# Side chains at a nanobody interface with a Vibrio DUF541 protein

The target is a DUF541 domain-containing protein from Vibrio: MMGRKYKIKYLINTFLILLLSAISFSSMSGSLEIDVTKINPSELDSIRPKIIIQNGEVRLSKVGFSTEKLVLDKPLEHSEARKKLYENVKSMLEKNKNILADIEEGKIPFPNESTKSSVTEALQFNDDFLESASDTLGSDVIDSNKLYFSTSYKGENVVISEVKDWTALEKRSISQVMSDPDNIVNTRLNRPGAVKRASVENGREIIRDLKKGGGEIKKVTAFMISDVLETNYRRMGFSTPNCF

The starting nanobody, numbered sequentially rather than by an antibody scheme: AVQLQASGGGFVQPGGSLRLSCAASGFRSNYYVVGWFRQAPGKEREFVSAINRFDGSTYYADSVKGRFTISRDNSKNTVYLQMNSLRAEDTATYYCAAEIGPEFGVEVQGEYRYWGQGTQVTVSS

Predicted starting complex, target first:
Amino acid sequence: MMGRKYKIKYLINTFLILLLSAISFSSMSGSLEIDVTKINPSELDSIRPKIIIQNGEVRLSKVGFSTEKLVLDKPLEHSEARKKLYENVKSMLEKNKNILADIEEGKIPFPNESTKSSVTEALQFNDDFLESASDTLGSDVIDSNKLYFSTSYKGENVVISEVKDWTALEKRSISQVMSDPDNIVNTRLNRPGAVKRASVENGREIIRDLKKGGGEIKKVTAFMISDVLETNYRRMGFSTPNCF
Amino acid sequence: AVQLQASGGGFVQPGGSLRLSCAASGFRSNYYVVGWFRQAPGKEREFVSAINRFDGSTYYADSVKGRFTISRDNSKNTVYLQMNSLRAEDTATYYCAAEIGPEFGVEVQGEYRYWGQGTQVTVSS
Repeated sequence: MMGRKYKIKYLINTFLILLLSAISFSSMSGSLEIDVTKINPSELDSIRPKIIIQNGEVRLSKVGFSTEKLVLDKPLEHSEARKKLYENVKSMLEKNKNILADIEEGKIPFPNESTKSSVTEALQFNDDFLESASDTLGSDVIDSNKLYFSTSYKGENVVISEVKDWTALEKRSISQVMSDPDNIVNTRLNRPGAVKRASVENGREIIRDLKKGGGEIKKVTAFMISDVLETNYRRMGFSTPNCF
Repeated sequence: AVQLQASGGGFVQPGGSLRLSCAASGFRSNYYVVGWFRQAPGKEREFVSAINRFDGSTYYADSVKGRFTISRDNSKNTVYLQMNSLRAEDTATYYCAAEIGPEFGVEVQGEYRYWGQGTQVTVSS
């Protein structure tokens, strides 16, 4: 519902009201979770590949999404999947910095200042996430409880989630959700070619990965940095912790 | 590139106070946690305090609760650790660290990607 920006804007007047009703806003911390023990696997349908026939042969058309999983359990020099993801993240990071620069130079038209601020803020979070992922993937770090789920549309990466398994807590945390920066712009400006719901498909695959295993993880948690991401995750059944 | 600079260490007598600063640069958003860790000679690095820059949540090791206060400067990318009622056992090199928005494990040093240089705090009776 409300973004963090709106909380700050109402500080003077809203503070007095919230002080009198402090219990009612505890759910605005931005953390969401879903109990995966209550999800039937059939409820996690993803966009299925379209089957087509070409020249008498059966082929799979990838008109929808595909998701690849990387476990950070091998050094960069010993994992082609890690190398590929690292290069994709670096490419996205460069694009993200270029788009932020273009916005600062007035090269991207926006319908209003609110939309410009929303896109800029999303790209600023994305820059930090991509930089952090690049630093991790390119380093000596090995952590078998750290995973990346990369969702592509028509062969191009659109969303990458960094995931951490906290086995002692029986939780999987979606710690960072980063996106193709062109798609951040296209989606928010409602442009042709926008790839919608990529984060939903990515999140479904993260949950499906847990249902495939016989592991002890019972909940998936996520911290929501935008209303768009929050809306998508609530549609998947994520809710505020503590019975909301 | 993300860079952290810790400062404000020094010599102080027991019962005294110091304020450490951690200046961060290279982040474009406020979606990160800053943590303070300390290491005395011959001991493992241990968690002291953390603050989530995004929502303002604060965390303290039991050994410093009530004596140390972590805060952020609204106008700067700087986090402060106010250390009051200092004791000899607070003598250590203090390090600040940062990580993109973890919701768990703020007390676990291995969860922090970025580290500053240490600043020495010496409490001597």

All structures and outcomes here are computed predictions, not measurements.

## The middle of CDR3

Problem: What does G to P at position 105 do in the binder's CDR3?

Solution: The variant scores above the starting design and becomes the current lead. Glycine only grazes target W166, whereas proline rests against both W166 and F25. Binder Y59 and E107 also gain contacts with target S24. The ring probably supplies a nonpolar surface for the aromatic residues while stiffening the loop.

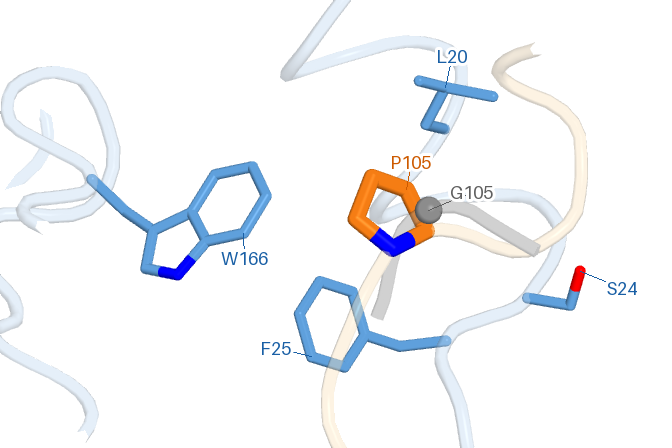
G to P at position 105 near target F25 and W166, with the old binder laid onto the new pose (old side chain gray, new orange, target blue). These views use one predicted model apiece and draw its polar contacts as dashes; the text counts only contacts that most of the models share.

Problem: How does F to L at neighboring position 104 fare?

Solution: It scores about level with the current lead, so phenylalanine stays. Leucine keeps the backbone hydrogen bond to target S26 but loses the packing against W166. A new backbone bond between binder P102 and target M28 may offset that loss.

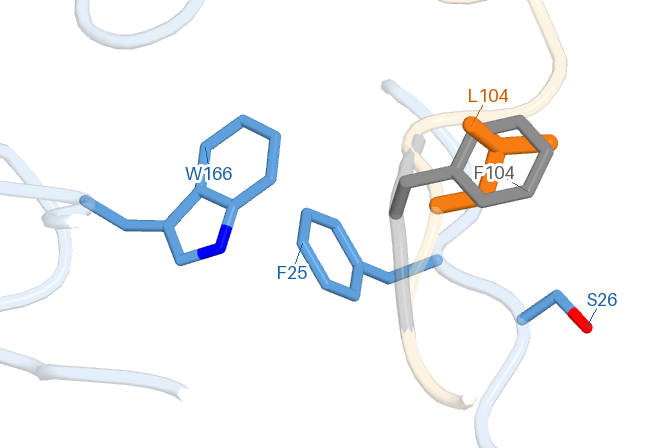
F to L at position 104, with target F25, S26 and W166.

Problem: What follows from P to A at position 105?

Solution: Alanine scores below proline, which is kept. Its methyl group merely brushes target S24 and F25, and the W166 contact disappears. Since glycine and alanine both trail proline, the ring's packing or rigidity seems to matter.

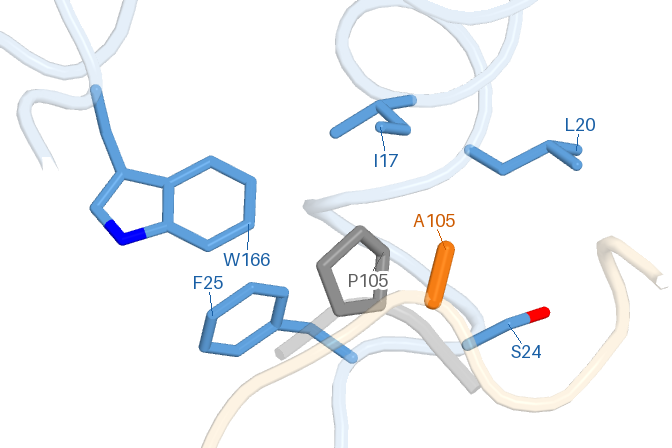
P to A at position 105, with target S24, F25 and W166.

## CDR1 and the flank of CDR3

Problem: What happens with Y to F at position 31 in CDR1, together with E to R at position 107 in CDR3?

Solution: The pair scores above the current lead, and both substitutions carry forward. Binder F31 sits against target F125, F129, F223 and I225, just as tyrosine does, and shedding the hydroxyl may suit this hydrophobic patch. Binder R107 gives up glutamate's contacts with target I23 and S24 and finds no lasting partner. Neither substitution can be credited alone.

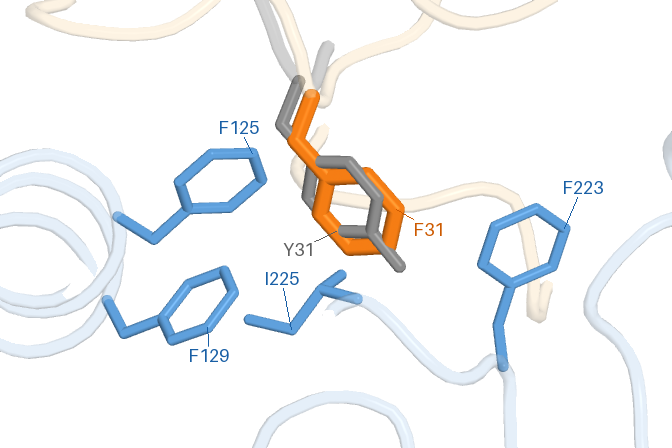
Y to F at position 31, with target F125, F129, F223 and I225.

Problem: Farther along CDR3, what comes of R to W at position 113 with Y to S at position 114?

Solution: This variant scores far below the current lead and is set aside. In the lead, binder R113 hydrogen-bonds to target S132 and T136 and forms a salt bridge with E162, while binder Y114 lies against target S132 and D135, bonding to the latter. The variant has no reliable predicted placement. Disruption of this polar network is a plausible cause, though either substitution could be responsible.

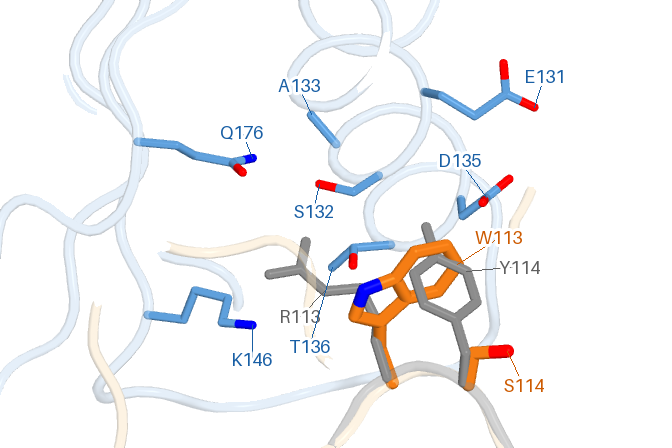
R to W at position 113 and Y to S at position 114, laid onto the earlier pose near target S132, D135 and T136.

Problem: What about F to H at position 27 in CDR1?

Solution: Histidine scores far below phenylalanine, which remains. Binder F27 leans on target D128, but the variant cannot be placed with confidence. That modest contact hardly explains so large a drop; the hydrophobic ring may also support the shape of CDR1.

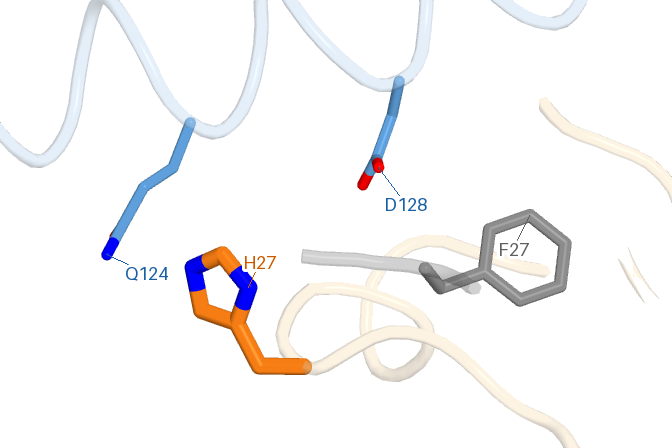
F to H at position 27, laid onto the earlier pose near target Q124 and D128.

## CDR3 against the target's strands

Problem: Where does E to G at position 103 leave the design?

Solution: It scores about the same, and the current lead is unchanged. Glutamate forms a salt bridge with target K171 and hydrogen bonds with S173 and T221. Glycine trades these for a backbone bond to target S26, so the glutamate contacts appear replaceable.

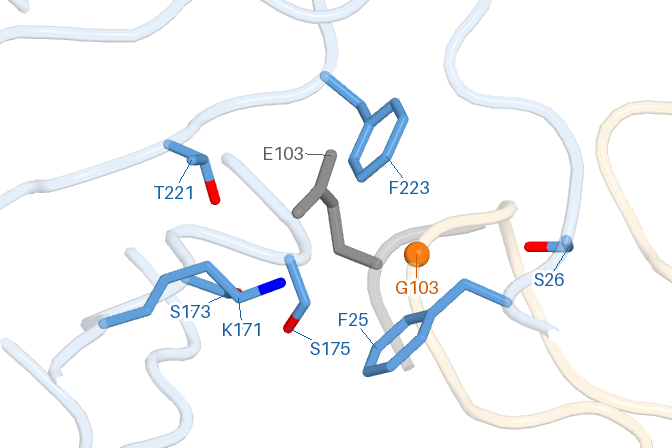
E to G at position 103, with target S26, K171, S173 and T221.

Problem: And F to M at position 104?

Solution: Methionine scores below the current lead and is dropped. It loses phenylalanine's contact with target W166 and gains a backbone bond to S26. Leucine loses the same contact without penalty in an earlier lead, so W166 packing alone does not explain the result.

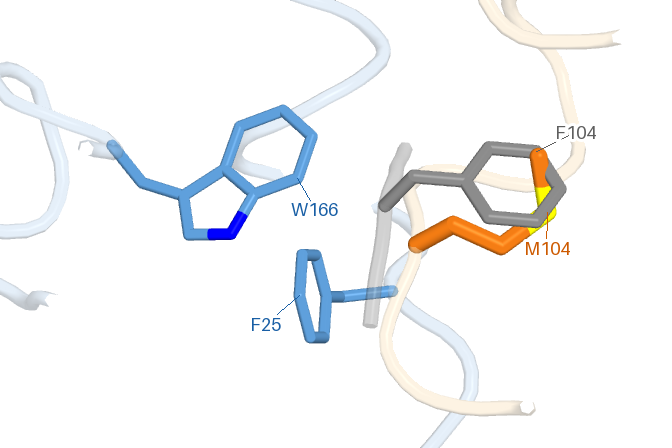
F to M at position 104, with target F25 and W166.

## Across the helix and strands

Problem: What is the effect of S to M at position 29 in CDR1, plus E to I at position 111 in CDR3?

Solution: Together they score far below the current lead, and neither is kept. Binder S29 hydrogen-bonds to target D128 and touches F125, while binder E111 pairs with the charge of target K164 and lies against W166. Nonpolar replacements cannot reproduce those polar side-chain bonds, which may be why no dependable complex emerges. Their separate effects are unknown.

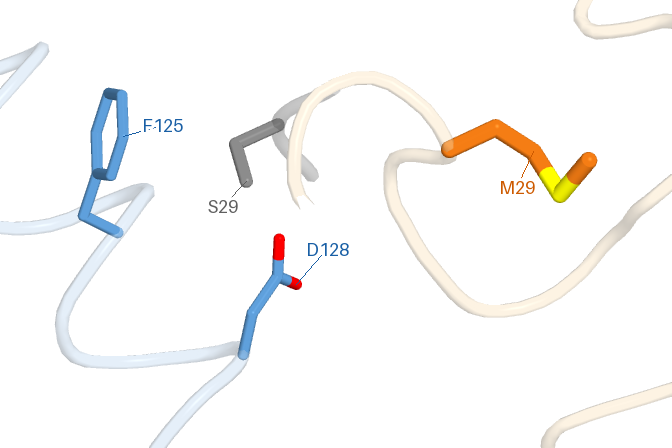
S to M at position 29, laid onto the earlier pose near target F125 and D128.

Problem: How does the design respond to R to D at position 28 in CDR1 and E to V at position 103 in CDR3?

Solution: It scores far below the current lead, with no trustworthy pose, and both are discarded. Binder R28 forms a salt bridge with target D127 and a backbone bond to D128, so aspartate would bring negative charge to an acidic stretch. Valine would put a branched hydrophobe beside target K171 and S173. Either could contribute.

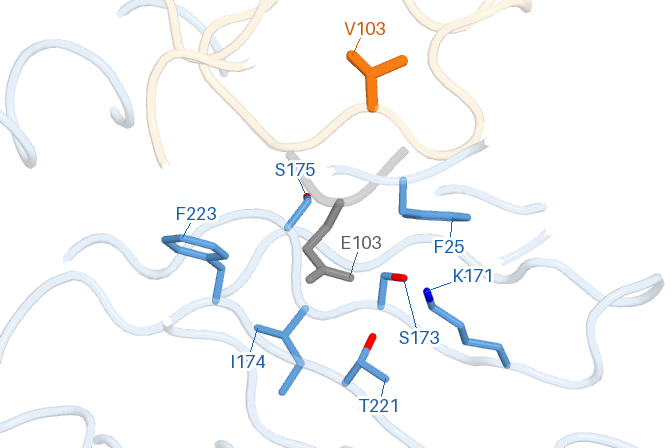
E to V at position 103, laid onto the earlier pose near target K171, S173 and T221.

Problem: What if CDR3 takes both I to S at position 100 and R to S at position 113?

Solution: The variant scores far below the current lead, which stands. Binder I100 nestles against target F129 and Q176, and binder R113 reaches target S132, T136 and E162. Serines are probably too short to fill these roles, but the variant's placement is uncertain and the two effects cannot be separated.

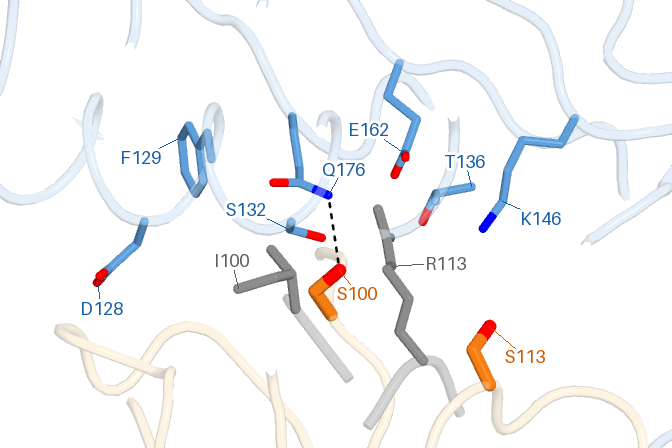
I to S at position 100 and R to S at position 113, with target F129, S132, T136, E162 and Q176.

## CDR1 beside the acidic helix

Problem: What does G to P at position 26 do?

Solution: Proline scores far below glycine here and is not adopted. Glycine just skims target D128, and proline holds no stable contact. The binder shifts, separating its F27 from target D128 and its R28 from target L100. This position may need a backbone shape that proline cannot take.

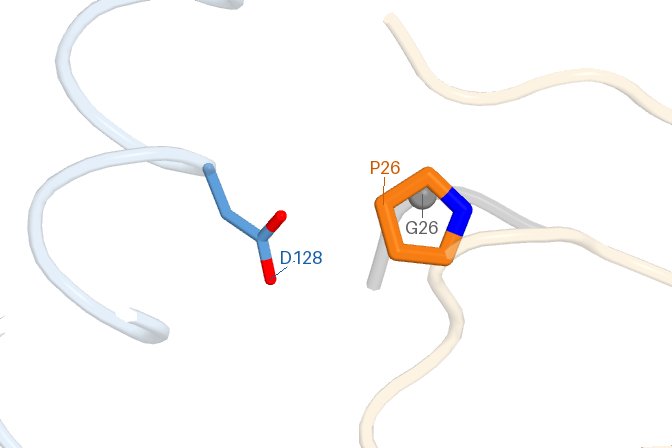
G to P at position 26 near target D128, with the old binder laid onto the new pose.

Problem: How does R to S at position 28 compare?

Solution: It scores below the current lead, so arginine stays. Serine still touches target Q124 and hydrogen-bonds to D127 and D128, but the D127 salt bridge and L100 packing are gone. Arginine's reach and charge apparently outweigh the cost of sitting near the target's positive K97.

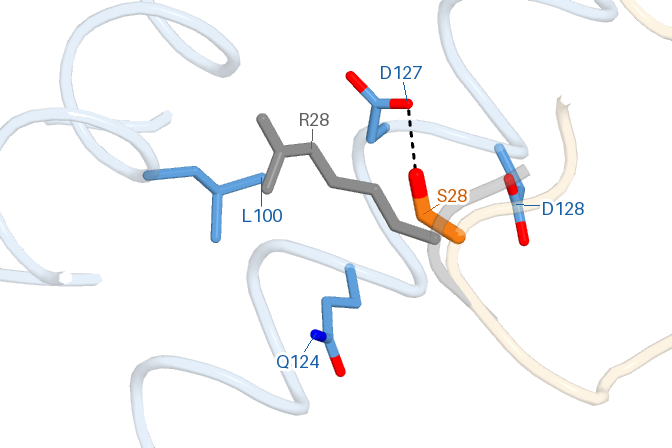
R to S at position 28, with target L100, Q124, D127 and D128.

## The polar contacts of CDR3

Problem: What results from R to K at position 113?

Solution: Lysine scores above arginine, and this variant becomes the current lead. It keeps hydrogen bonds to target S132 and T136 and adds packing against D135. The salt bridge to target E162 goes, but so does the close approach to positive K146. A shorter cation may fit this helix better.

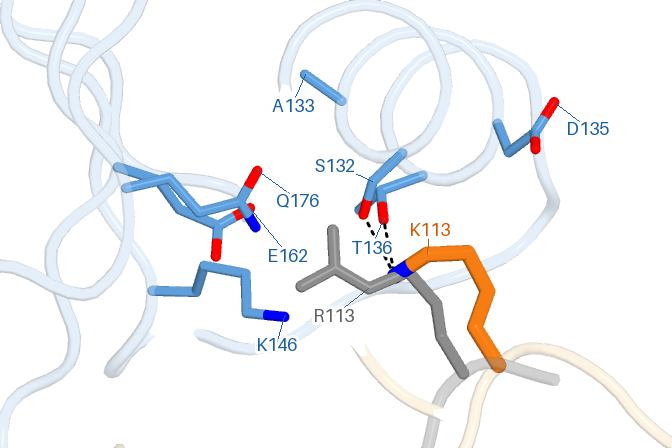
R to K at position 113, with target S132, D135, T136, K146 and E162.

Problem: What does E to I at position 103 bring?

Solution: The variant scores far below the current lead, and glutamate is retained. Isoleucine loses the contacts with target S173 and S175 and only grazes W166. The pose moves, parting binder F31 from target F129 and binder R28 from target D127 packing. Since glycine is tolerated, the likely trouble is a branched hydrophobe at a polar site, which also fits the valine-containing variant.

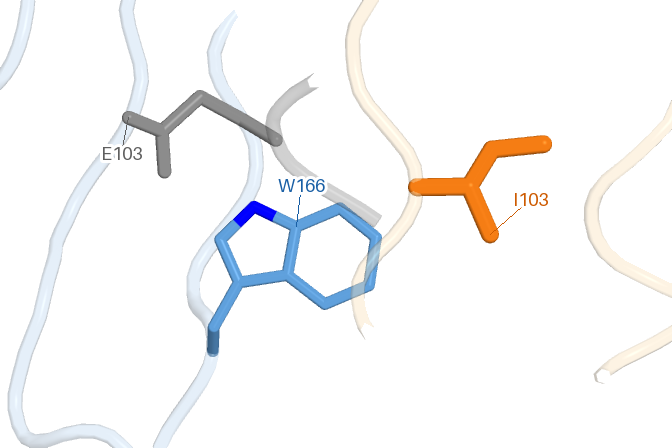
E to I at position 103 near target W166, with the old binder laid onto the new pose.

## The whole interface

The best design carries Y to F at position 31, G to P at position 105, E to R at position 107 and R to K at position 113. It scores far above the start, and its interface is predicted with confidence.

Its sequence: AVQLQASGGGFVQPGGSLRLSCAASGFRSNFYVVGWFRQAPGKEREFVSAINRFDGSTYYADSVKGRFTISRDNSKNTVYLQMNSLRAEDTATYYCAAEIGPEFPVRVQGEYKYWGQGTQVTVSS

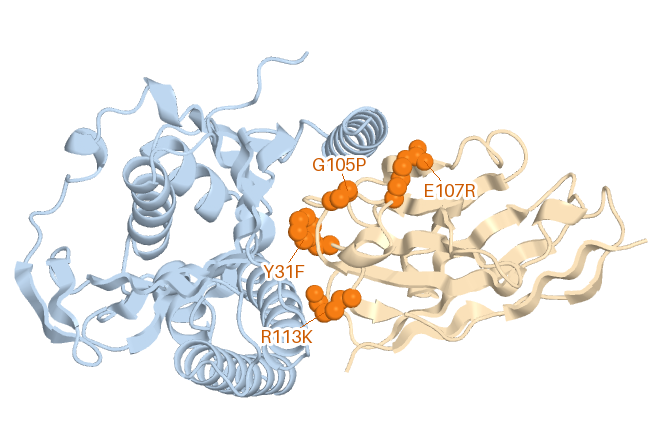
The final complex, with the target pale blue, the binder pale orange and side chains that differ from the start as orange spheres.

The predictions favor nonpolar side chains against the target's aromatic residues: binder F31, F54 and I100 over the patch containing target F125, F129 and F223, and binder P105 against target W166. Around these, they favor matched polar partners: binder R28 and S29 at target D127 and D128, binder E111 at target K164, and binder K113 and Y114 along target S132, D135 and T136. The evidence for positions 29, 31, 100, 111 and 114 comes from contacts and paired substitutions, and for position 54 from contacts alone.

In the binder, the predictions argue against proline at 26, histidine at 27, serine at 28, isoleucine at 103, methionine at 104, and glycine or alanine at 105. Position 103 accepts glutamate or glycine, but a branched hydrophobe there is expected to weaken binding.